# Mutating a minibinder against an AprI/Inh family metalloprotease inhibitor

Target sequence: MKRLSEFARVRAPRKAWLAIAILAASPALALDAKSEQSATGVWRLSQGAGRECTIQLRSEARGQGRAIGIPPGCRHAMPGVAKVAGWKLQGPDRIELLDKGGASVLAFASDNGELTAKGARGEYYALVAANEPRKPQRAPQAQHAARGPSVPAGEIPGRYSILRETNKDTGCMLTLHPGGKAQLAPACRDNGIVVFDPVGWSFSGGRLILRARKGHHANFEYTEDQSWQKDAKEGGKKLGFRKM

Starting binder sequence: QNFNMDNIYPRYLFLKRLFEKLQASGIGSSDEIVQEILDELKEDFDVDWVKTWEELYEFLKGEIEFNELVLESQF

Predicted starting complex, target first:
């Protein structure tokens, strides 16, 4: 037996219109991207008394989260992090370390101003930034500069001095060849650029891009003082180069 | 002992020197060279679990790769 016609006609409740104001809805979702940028960087991870290692929370997407660097010594010394393959932010004060399937391995939460997590065997971990995380910045009053001068692409090849803080010359020379090869002078002793190991360059969208031998890239903007400067928002130390 | 951004490049160079020494010895070479390298590492690294040439190779490679990524992020 069946009584299909017994259902009353149900109109959408008109009072649902007042609930529209509740579409104020999800400021927490807007904060996650900024909070993850603030959490990227180098961290000290400790387990109980006497075990400490360094890890890196990276910005690149990976699986269900973002990439993480954990050295082999850390994975061995702290078996509770051995299978960690990524991380994500679960709110402004919560960092979650993930396995390669995206399952939670350690969930760090703020406790009295320190990020702590409890491991599967009851052990405690603490996570402390090696440098203070960058705070979110106010967008319209940031150091938004007018578009800087442009350089014709044909004028980019040449020899460049590498500059650091206060445009101090490092004594390193970088040669940008026609056709996109880059060559660092062998006598250069600037730690950061030597490890980056530039082998190529390209120019796109008003930006000069250095390519490392290992495939990493760094982006540079041309400035009014006629130097290429790494964007400070990318992190790291001040770095630039100026044509000789 | 503790991680410091100012120590990362000396640590990177130290690890690279040991890795080159290990590679020059060849796969499965003498325990003496492996132990010599482990003795240099033990002041700053927990390596009591590392026993073989292959385990030492993977340890040094991974530590070097980590320090390279940190240094590149400082670039």
């Amino acid at each position: 037996m069946k009584r299909l016609s017994e259902f009353a006609r149900v109109r959408a409740p008109r009072k649902a219109w007042l609930a529209i104001a509740i579409l104020a809805a999800s400021p927490a979702l807007a904060l996650d991207a900024k909070s993850e940028q603030s959490a990227t960087g180098v961290w000290r991870l400790s387990q109980g008394a006497g075990r400490e290692c360094t890890i890196q929370l990276r910005s690149e997407a990976r699986g269900q989260g973002r990439a993480i660097g954990i050295p082999p010594g850390c994975r061995h010394a702290m078996p509770g992090v051995a299978k960690v393959a990524g991380w994500k932010l679960q709110g402004p004060d919560r960092i979650e370390l993930l396995d390669k399937g995206g399952a939670s391995v350690l969930a760090f939460a703020s406790d009295n101003g320190e990020l702590t997590a409890k491991g599967a065997r009851g052990e405690y971990y603490a996570l402390v930034a090696a440098n203070e995380p960058r705070k979110p910045q106010r967008a319209p009053q940031a150091q938004h500069a007018a578009r800087g001068p442009s350089v014709p692409a044909g004028e980019i090849p040449g020899r460049y001095s590498i500059l650091r803080e206060t445009n101090k010359d490092t004594g390193c020379m970088l040669t940008l060849h026609p056709g996109g090869k880059a060559q660092l002078a062998p006598a250069c002793r600037d730690n950061g650029i030597v490890v980056f190991d530039p082998v190529g360059w390209s120019f796109s969208g008003g930006r000069l891009i250095l390519r490392a031998r290992k495939g990493h890239h760094a982006n540079f903007e041309y400035t009014e003082d006629q130097s290429w400067q790494k964007d400070a928002k990318e992190g790291g130390k001040k770095l630039g180069f100026r044509k000789m | 002992q503790n991680f410091n951004m100012d120590n990362i490049y000396p640590r990177y160079l130290f690890l690279k020197r040991l890795f080159e020494k290990l590679q020059a010895s060849g796969i499965g070479s003498s325990d003496e060279i492996v132990q010599e390298i482990l003795d240099e590492l033990k002041e700053d690294f927990d390596v009591d679990w590392v026993k073989t040439w292959e385990e030492l190779y993977e340890f040094l490679k991974g530590e070097i790769e980590f320090n390279e990524l940190v240094l590149e992020s400082q670039f």

The target was an AprI/Inh family metalloprotease inhibitor from Hyphomicrobiales, possibly a single domain of it, and the binder had 75 residues. All structures and binding outcomes here were computed, not measured.

The starting binder met the target mainly through helix 3. On one side of the site lay the target's strand residues Val42, Thr54, Ile55 and Gln56, along with Arg58 and the stretch from Gly69 to His76. On the other lay its Asn191 to Phe196, with Lys214, His216 and Lys230 nearby.

## Trial 1: position 59

Tyrosine in place of Phe59, in the binder's helix 3, was predicted to be helpful. Both rings only grazed the target's Pro72 and Gly73, so the contacts did not explain the gain. The added hydroxyl may have suited a partly exposed position at the rim. This variant became the running best.

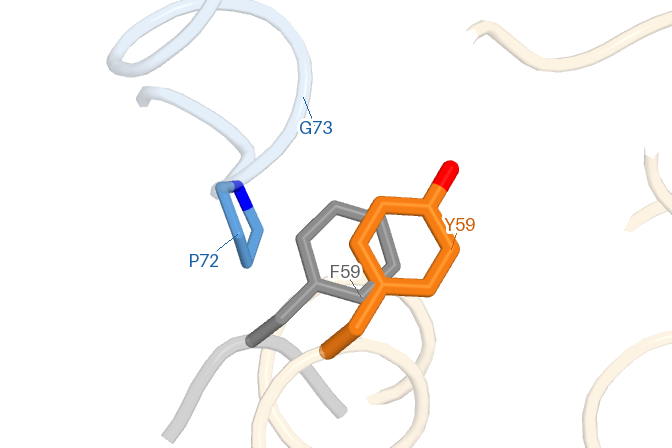
Tyrosine in place of Phe59 near the target's Pro72 and Gly73, with the old side chain gray, the new one orange and target residues blue. Throughout, dashed lines are the polar contacts of just the one model drawn; the text follows the consensus of the predictions, so the two can differ.

## Trial 2: position 12

Phenylalanine in place of Tyr12, in binder helix 1, gave a large predicted loss. The tyrosine had only brushed the target's Val195, yet without its hydroxyl the binder could not be placed reliably. So light a contact did not account for this, and the hydroxyl may have mattered to the binder's own structure. Tyr12 stayed.

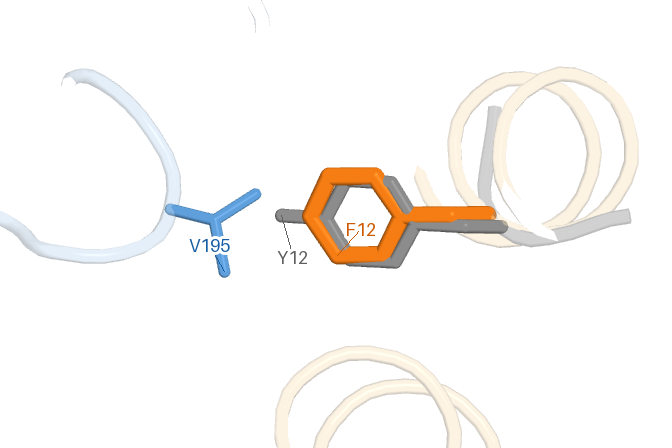
Phenylalanine in place of Tyr12, overlaid on the earlier pose by the target's Val195.

## Trial 3: positions 9 and 69

With arginine in place of Tyr9 in helix 1 and asparagine in place of Leu69 in helix 3, computed binding went up sharply. Tyr9 had rested against the target's Asn191, whereas Arg9 held no lasting contact. Asn69 lay against the target's Arg58, as leucine had, and added a hydrogen bond to it.

An amide can accept a hydrogen bond from arginine, which leucine's side chain cannot. However, the binder also shifted on the target, and neither mutation could be credited alone. Both entered the running best.

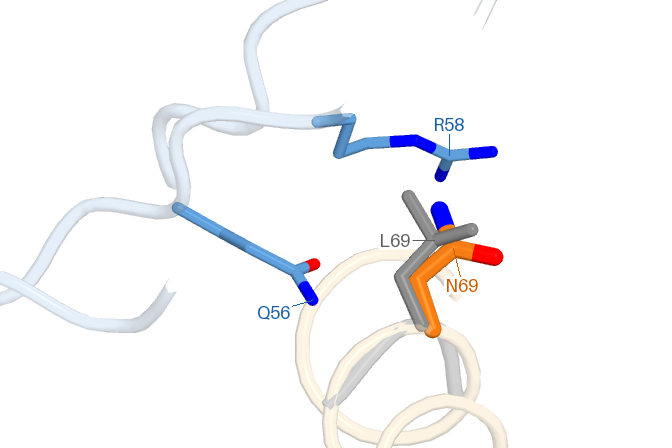
Asparagine in place of Leu69 by the target's Gln56 and Arg58, with the old binder overlaid on the new pose.

## Trial 4: position 63

Isoleucine in place of Glu63, in helix 3, was predicted to be harmful. The glutamate had lain against the target's Pro72 and hydrogen-bonded to the backbone of its Gly73. Isoleucine touched both Pro71 and Pro72 but could not make that bond. The extra nonpolar contact apparently did not repay the lost polar one, and Glu63 was retained.

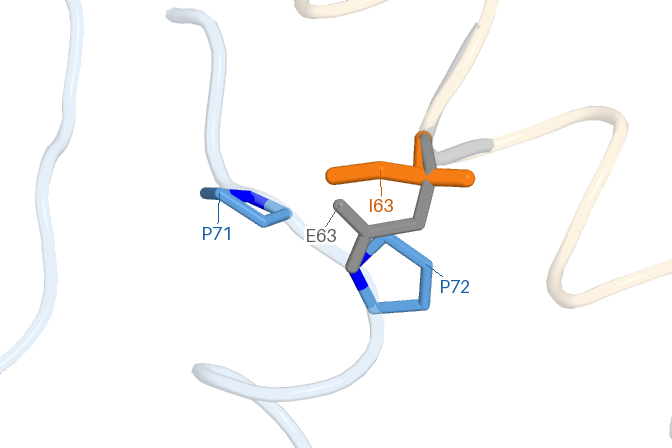
Isoleucine in place of Glu63 beside the target's Pro71 and Pro72.

## Trial 5: position 62

Computed binding went down steeply with serine in place of Gly62, also in helix 3. Glycine had skimmed the target's Pro72, and serine pressed against it. The binder moved, and its Glu63 lost the hydrogen bond to the target's Gly73 backbone. Even a small side chain seemed to crowd this close approach, so the glycine stayed.

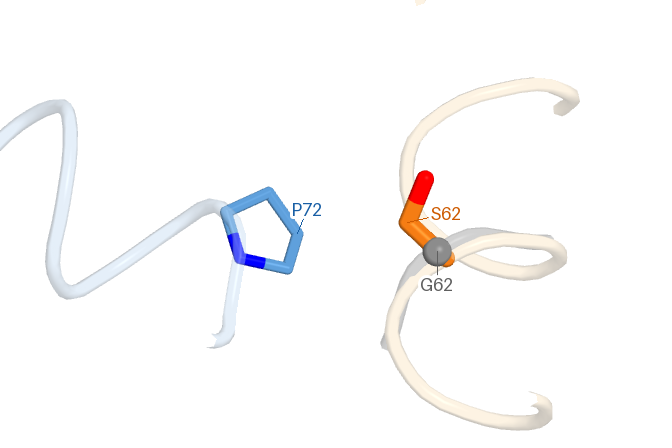
Serine in place of Gly62 next to the target's Pro72.

## Trial 6: position 74

Arginine in place of Gln74, at the end of helix 3, was predicted to be harmless but brought no gain. Glutamine had no stable partner on the target, and arginine just reached the target's Asn131 as the pose shifted. A long polar side chain was probably easy to accommodate at this edge. The running best was unchanged.

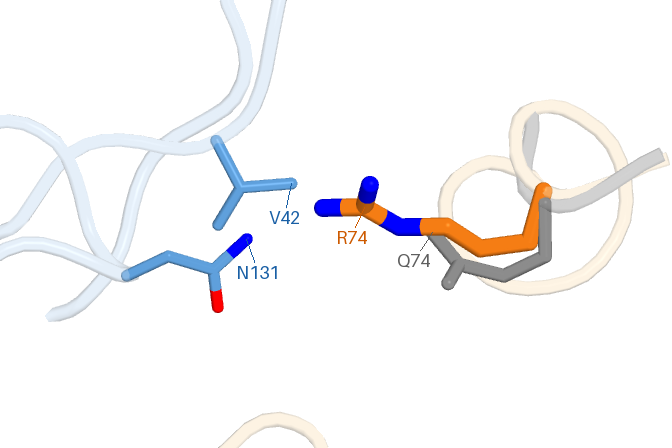
Arginine in place of Gln74, shown with the target's Val42 and Asn131.

## Trial 7: positions 63 and 66

Arginine in place of Glu63 and histidine in place of Phe66, both in helix 3, produced a large predicted loss. No dependable pose emerged. Phe66 had covered the target's Thr54, Ile55, Gly69, Ile70 and Pro71, a patch that a smaller, more polar ring would probably fill less well. Arginine reversed the charge of the side chain that had bonded to the target's Gly73. Either mutation could have been responsible, and neither was kept.

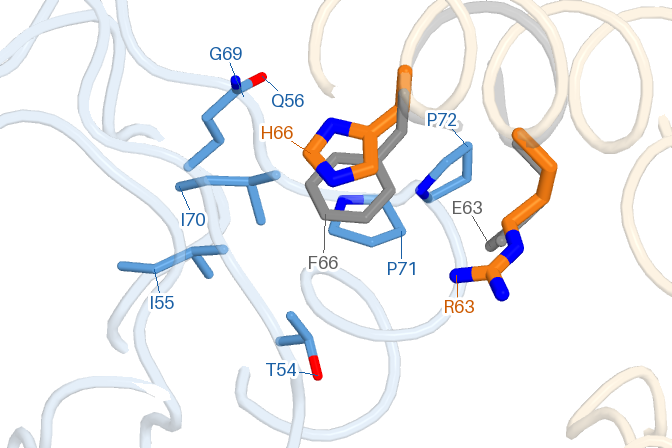
Histidine in place of Phe66 and arginine in place of Glu63, overlaid on the earlier pose by the target's Thr54 to Gln56 and Gly69 to Pro72.

## Trial 8: position 2

Valine in place of Asn2, in the binder's N-terminal loop, left computed binding about level. Neither residue engaged the target consistently, which likely explained why trading a polar side chain for a nonpolar one mattered little. The mutation was not adopted in this trial.

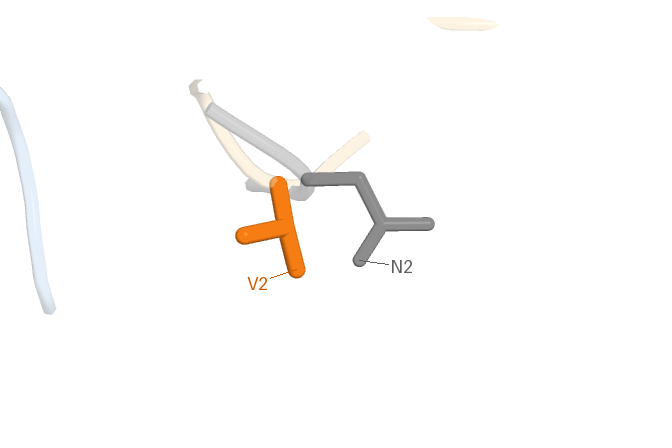
Valine in place of Asn2, with no target residue close enough to be drawn.

## Trial 9: positions 58, 63, 66 and 70

Helix 3 received glutamine in place of Glu58, aspartate in place of Glu63, methionine in place of Phe66 and lysine in place of Val70. Together they were predicted to be very harmful, and the binder's placement became uncertain.

Glu58 had only grazed the target's Pro72, but the other positions were well engaged. Aspartate may have been too short to reach the target's Gly73, and methionine lacked the flat ring of Phe66. Lysine put a charge where valine had fitted against the target's Val42 and Gln56. These effects could not be separated, and the set was dropped.

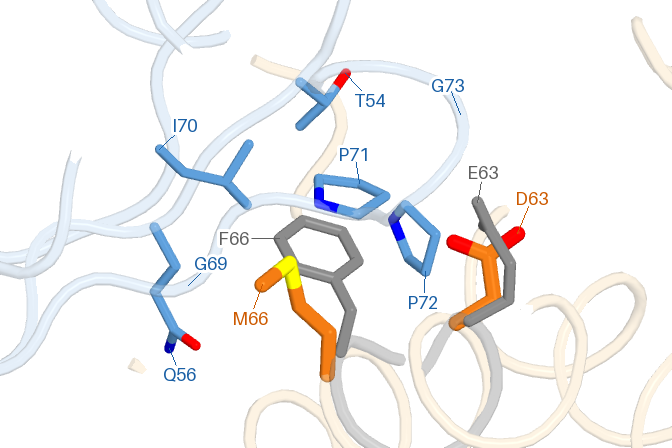
Methionine in place of Phe66 and aspartate in place of Glu63, overlaid on the earlier pose by the target's Thr54, Gln56 and Gly69 to Gly73.

## Trial 10: positions 3, 6, 63 and 70

This trial combined arginine in place of Phe3 and tyrosine in place of Asp6, in the N-terminal loop, with phenylalanine in place of Glu63 and leucine in place of Val70, in helix 3. Computed binding went far down, leaving no trustworthy pose.

Phe3 had leaned on the target's Val42 and Thr54, while Asp6 had no regular partner. Phenylalanine at 63 could not supply the glutamate's hydrogen bond, and leucine may have been bulky for the space by the target's Val42 and Gln56. No single cause was isolated, and the running best stood.

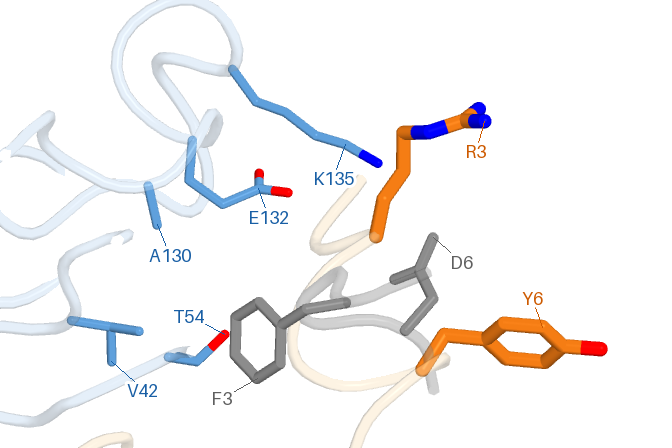
Arginine in place of Phe3 and tyrosine in place of Asp6, overlaid on the earlier pose near the target's Val42, Thr54, Ala130, Glu132 and Lys135.

## Trial 11: position 75

Leucine in place of Phe75, the binder's C-terminal loop residue, gave neither a predicted gain nor a loss. In the starting design Phe75 had nestled among target residues including Ile193, Phe196 and Leu239, but in the running best it no longer held a stable contact. Leucine found none either, although the pose moved. Phe75 remained for the next trial.

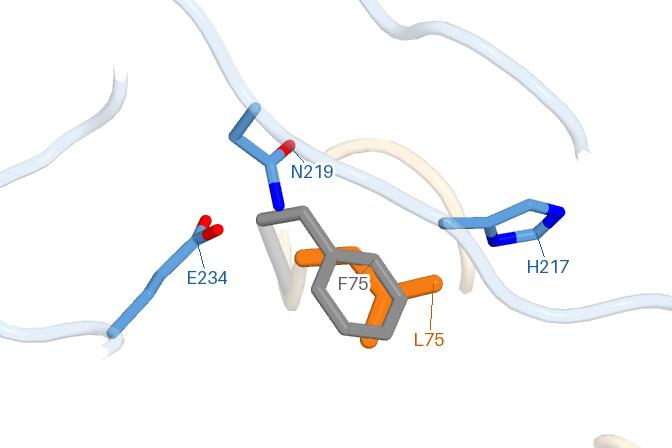
Leucine in place of Phe75, shown with the target's His217, Asn219 and Glu234.

## Trial 12: positions 6, 63, 66 and 69

Asparagine in place of Asp6 in the loop was joined by alanine in place of Glu63, tryptophan in place of Phe66 and histidine in place of Asn69 in helix 3. The predicted loss was large, and the complex could not be modelled with confidence.

Asp6 had been clear of the interface. Alanine removed the group that bonded to the target's Gly73, tryptophan may have overfilled the patch around its Ile55 and Pro71, and histidine replaced the amide paired with its Arg58. Any of these might have contributed, and none was carried forward.

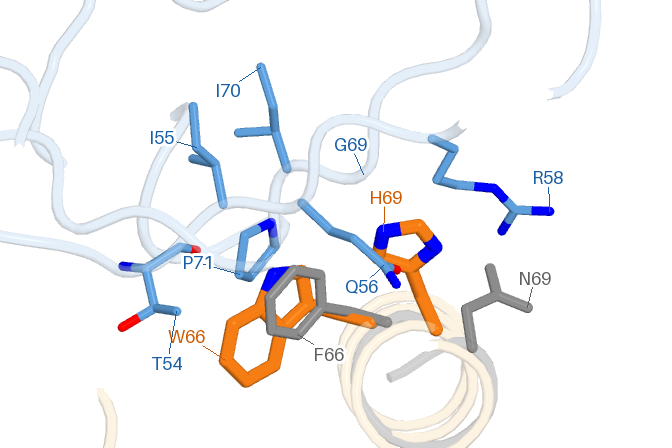
Tryptophan in place of Phe66 and histidine in place of Asn69, overlaid on the earlier pose by the target's Thr54 to Gln56, Arg58 and Gly69 to Pro71.

## Trial 13: positions 3 and 63

Serine in place of Phe3 in the loop and lysine in place of Glu63 in helix 3 were predicted to be very harmful. The binder found no settled position. Serine removed the ring that had lain on the target's Val42 and Thr54, and lysine could not accept a hydrogen bond from the backbone of its Gly73. The result fitted the earlier losses involving Glu63, though Ser3 may have shared the cost. Both were discarded.

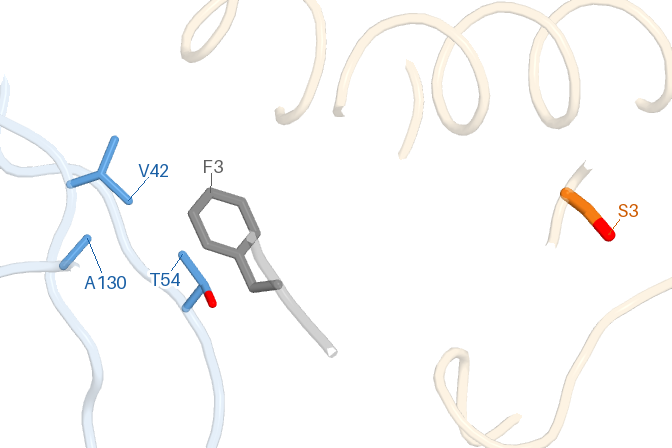
Serine in place of Phe3, overlaid on the earlier pose by the target's Val42, Thr54 and Ala130.

## Trial 14: positions 3, 6, 63 and 66

The loop took tyrosine in place of Phe3 and phenylalanine in place of Asp6, while helix 3 took aspartate in place of Glu63 and glutamine in place of Phe66. Computed binding went down heavily, and the pose was unreliable.

Tyrosine preserved a ring at position 3, and Asp6 had no firm target contact to lose. Shortening Glu63 and putting a polar amide on the target's Ile55 and Pro71 therefore seemed the likelier causes, although neither was tested alone. The running best was kept.

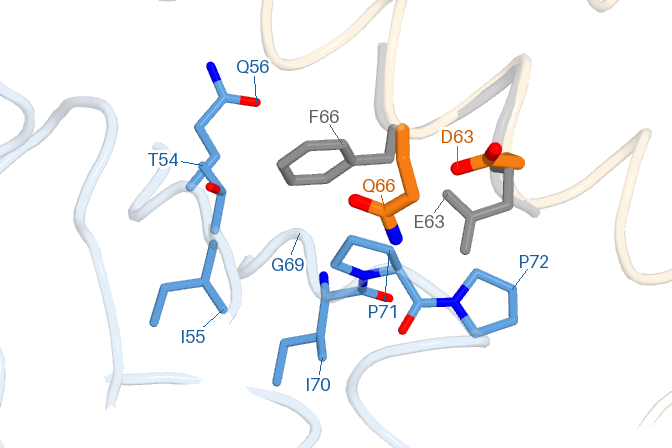
Glutamine in place of Phe66 and aspartate in place of Glu63, overlaid on the earlier pose by the target's Thr54 to Gln56 and Gly69 to Pro72.

## Trial 15: positions 2, 9, 72 and 75

This trial put valine in place of Asn2, tyrosine in place of Arg9, isoleucine in place of Glu72 and leucine in place of Phe75. The combination gave a predicted gain.

None of the outgoing residues had a persistent target contact, and Val2 gained none. The restored Tyr9 in helix 1 lay on the target's Asn191 and Val195. Ile72 in helix 3 settled against the target's Val195, Phe196 and His216, a largely nonpolar surface suited to a branched hydrocarbon. The terminal Leu75 tucked among the target's Gly192, Ile193, Phe196, Lys230 and Leu239, and its backbone hydrogen-bonded to the target's Arg164.

Val2 and Leu75 had each been neutral alone, which suggested that the gain came from Tyr9, Ile72 or the mutations acting together. All four entered the running best.

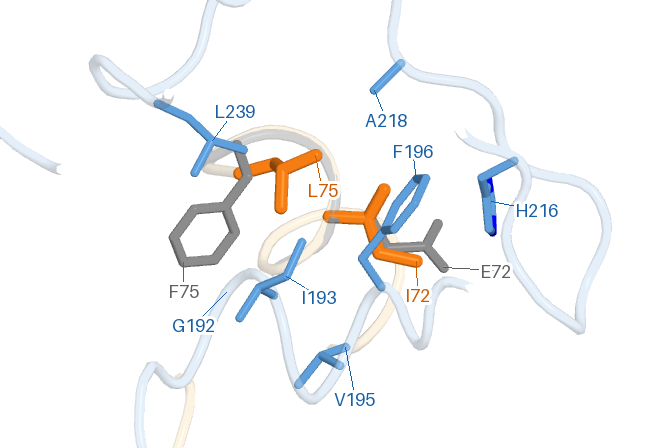
Leucine in place of Phe75 and isoleucine in place of Glu72 among the target's Gly192, Ile193, Val195, Phe196, His216, Ala218 and Leu239.

## Trial 16: position 74

Methionine in place of Gln74, at the end of helix 3, caused a large predicted loss. Glutamine had lightly touched the target's Asn131, Gly236 and Lys237, and the variant had no convincing pose. Arginine had been tolerated in an earlier design, so this edge may prefer a polar side chain, but such faint contacts did not explain the size of the loss. Gln74 stayed.

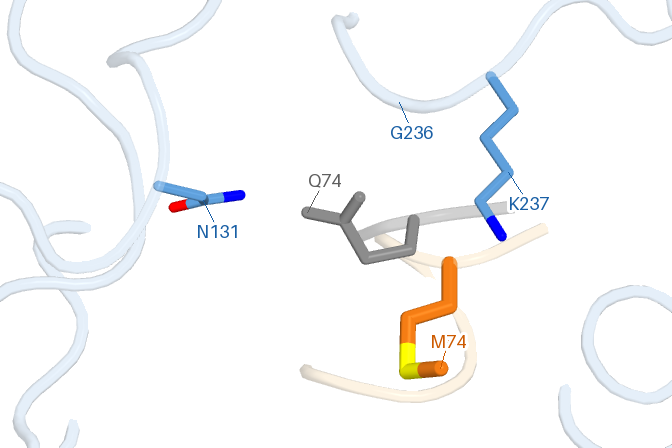
Methionine in place of Gln74, overlaid on the earlier pose by the target's Asn131, Gly236 and Lys237.

## Trial 17: positions 59, 62, 66 and 72

Phenylalanine in place of Tyr59, serine in place of Gly62, tyrosine in place of Phe66 and alanine in place of Ile72, all in helix 3, were predicted to be very harmful. The binder again lacked a reliable placement.

Tyr59 had by now come to rest on the target's Pro72. Reverting it undid an earlier predicted gain, and Ser62 had already been costly alone. Tyr66 added a hydroxyl to a closely surrounded ring, while Ala72 probably fell short of the target's Val195 and Phe196. Their separate shares were unknown, and none was kept.

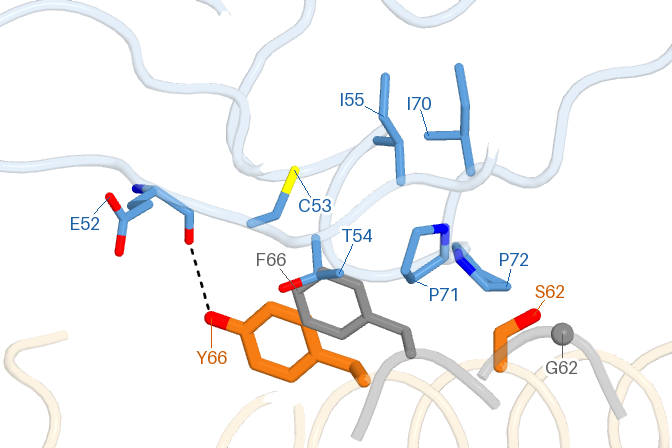
Tyrosine in place of Phe66 and serine in place of Gly62 by the target's Glu52 to Ile55 and Ile70 to Pro72.

## The resulting design

The overall best came from trial 15: QVFNMDNIYPRYLFLKRLFEKLQASGIGSSDEIVQEILDELKEDFDVDWVKTWEELYEYLKGEIEFNENVLISQL

It differed from the start by Val2, Tyr59, Asn69, Ile72 and Leu75. Its predicted binding was far better, and its interface was modelled with confidence.

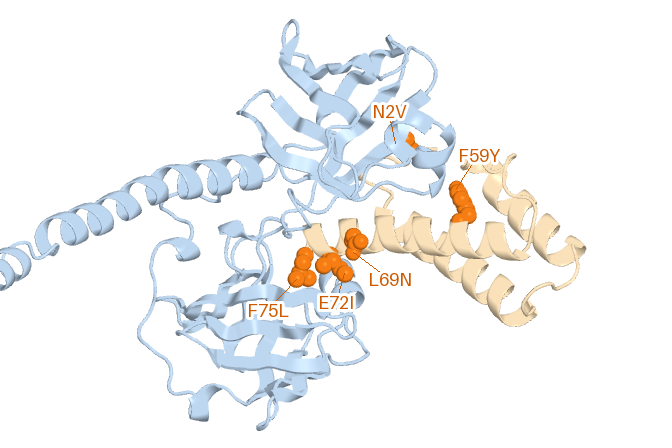
The whole final complex, with the target pale blue, the binder pale orange and side chains that differ from the start as orange spheres.

## What this target wants from a binder

The predictions favored a helix 3 that combined nonpolar packing with well-placed polar groups. The binder's Phe66 covered the target's Thr54 to Gln56 and Gly69 to Pro71, with Val70 alongside on the target's Val42 and Gln56. Every variant replacing either fared much worse, though always with other mutations present. Beside the target's Pro72, the favored residues were tyrosine at 59, glycine at 62 to leave room, and glutamate at 63 to bond to the Gly73 backbone.

On the other side, the best design used binder Tyr9, Leu71, Ile72 and Leu75 to cover the nonpolar surface around the target's Ile193, Val195 and Phe196. Binder Glu68 formed a salt bridge with the target's Lys214, and binder Ser73 hydrogen-bonded to its Gln56, though neither was varied. Asn69 arrived with a large predicted gain, but its bond to the target's Arg58 was not among the final contacts.

The predictions argued against adding bulk at 62, replacing the carboxylate at 63, removing the hydroxyl of Tyr12 or putting methionine at 74. Position 2 appeared indifferent to the swap tried there.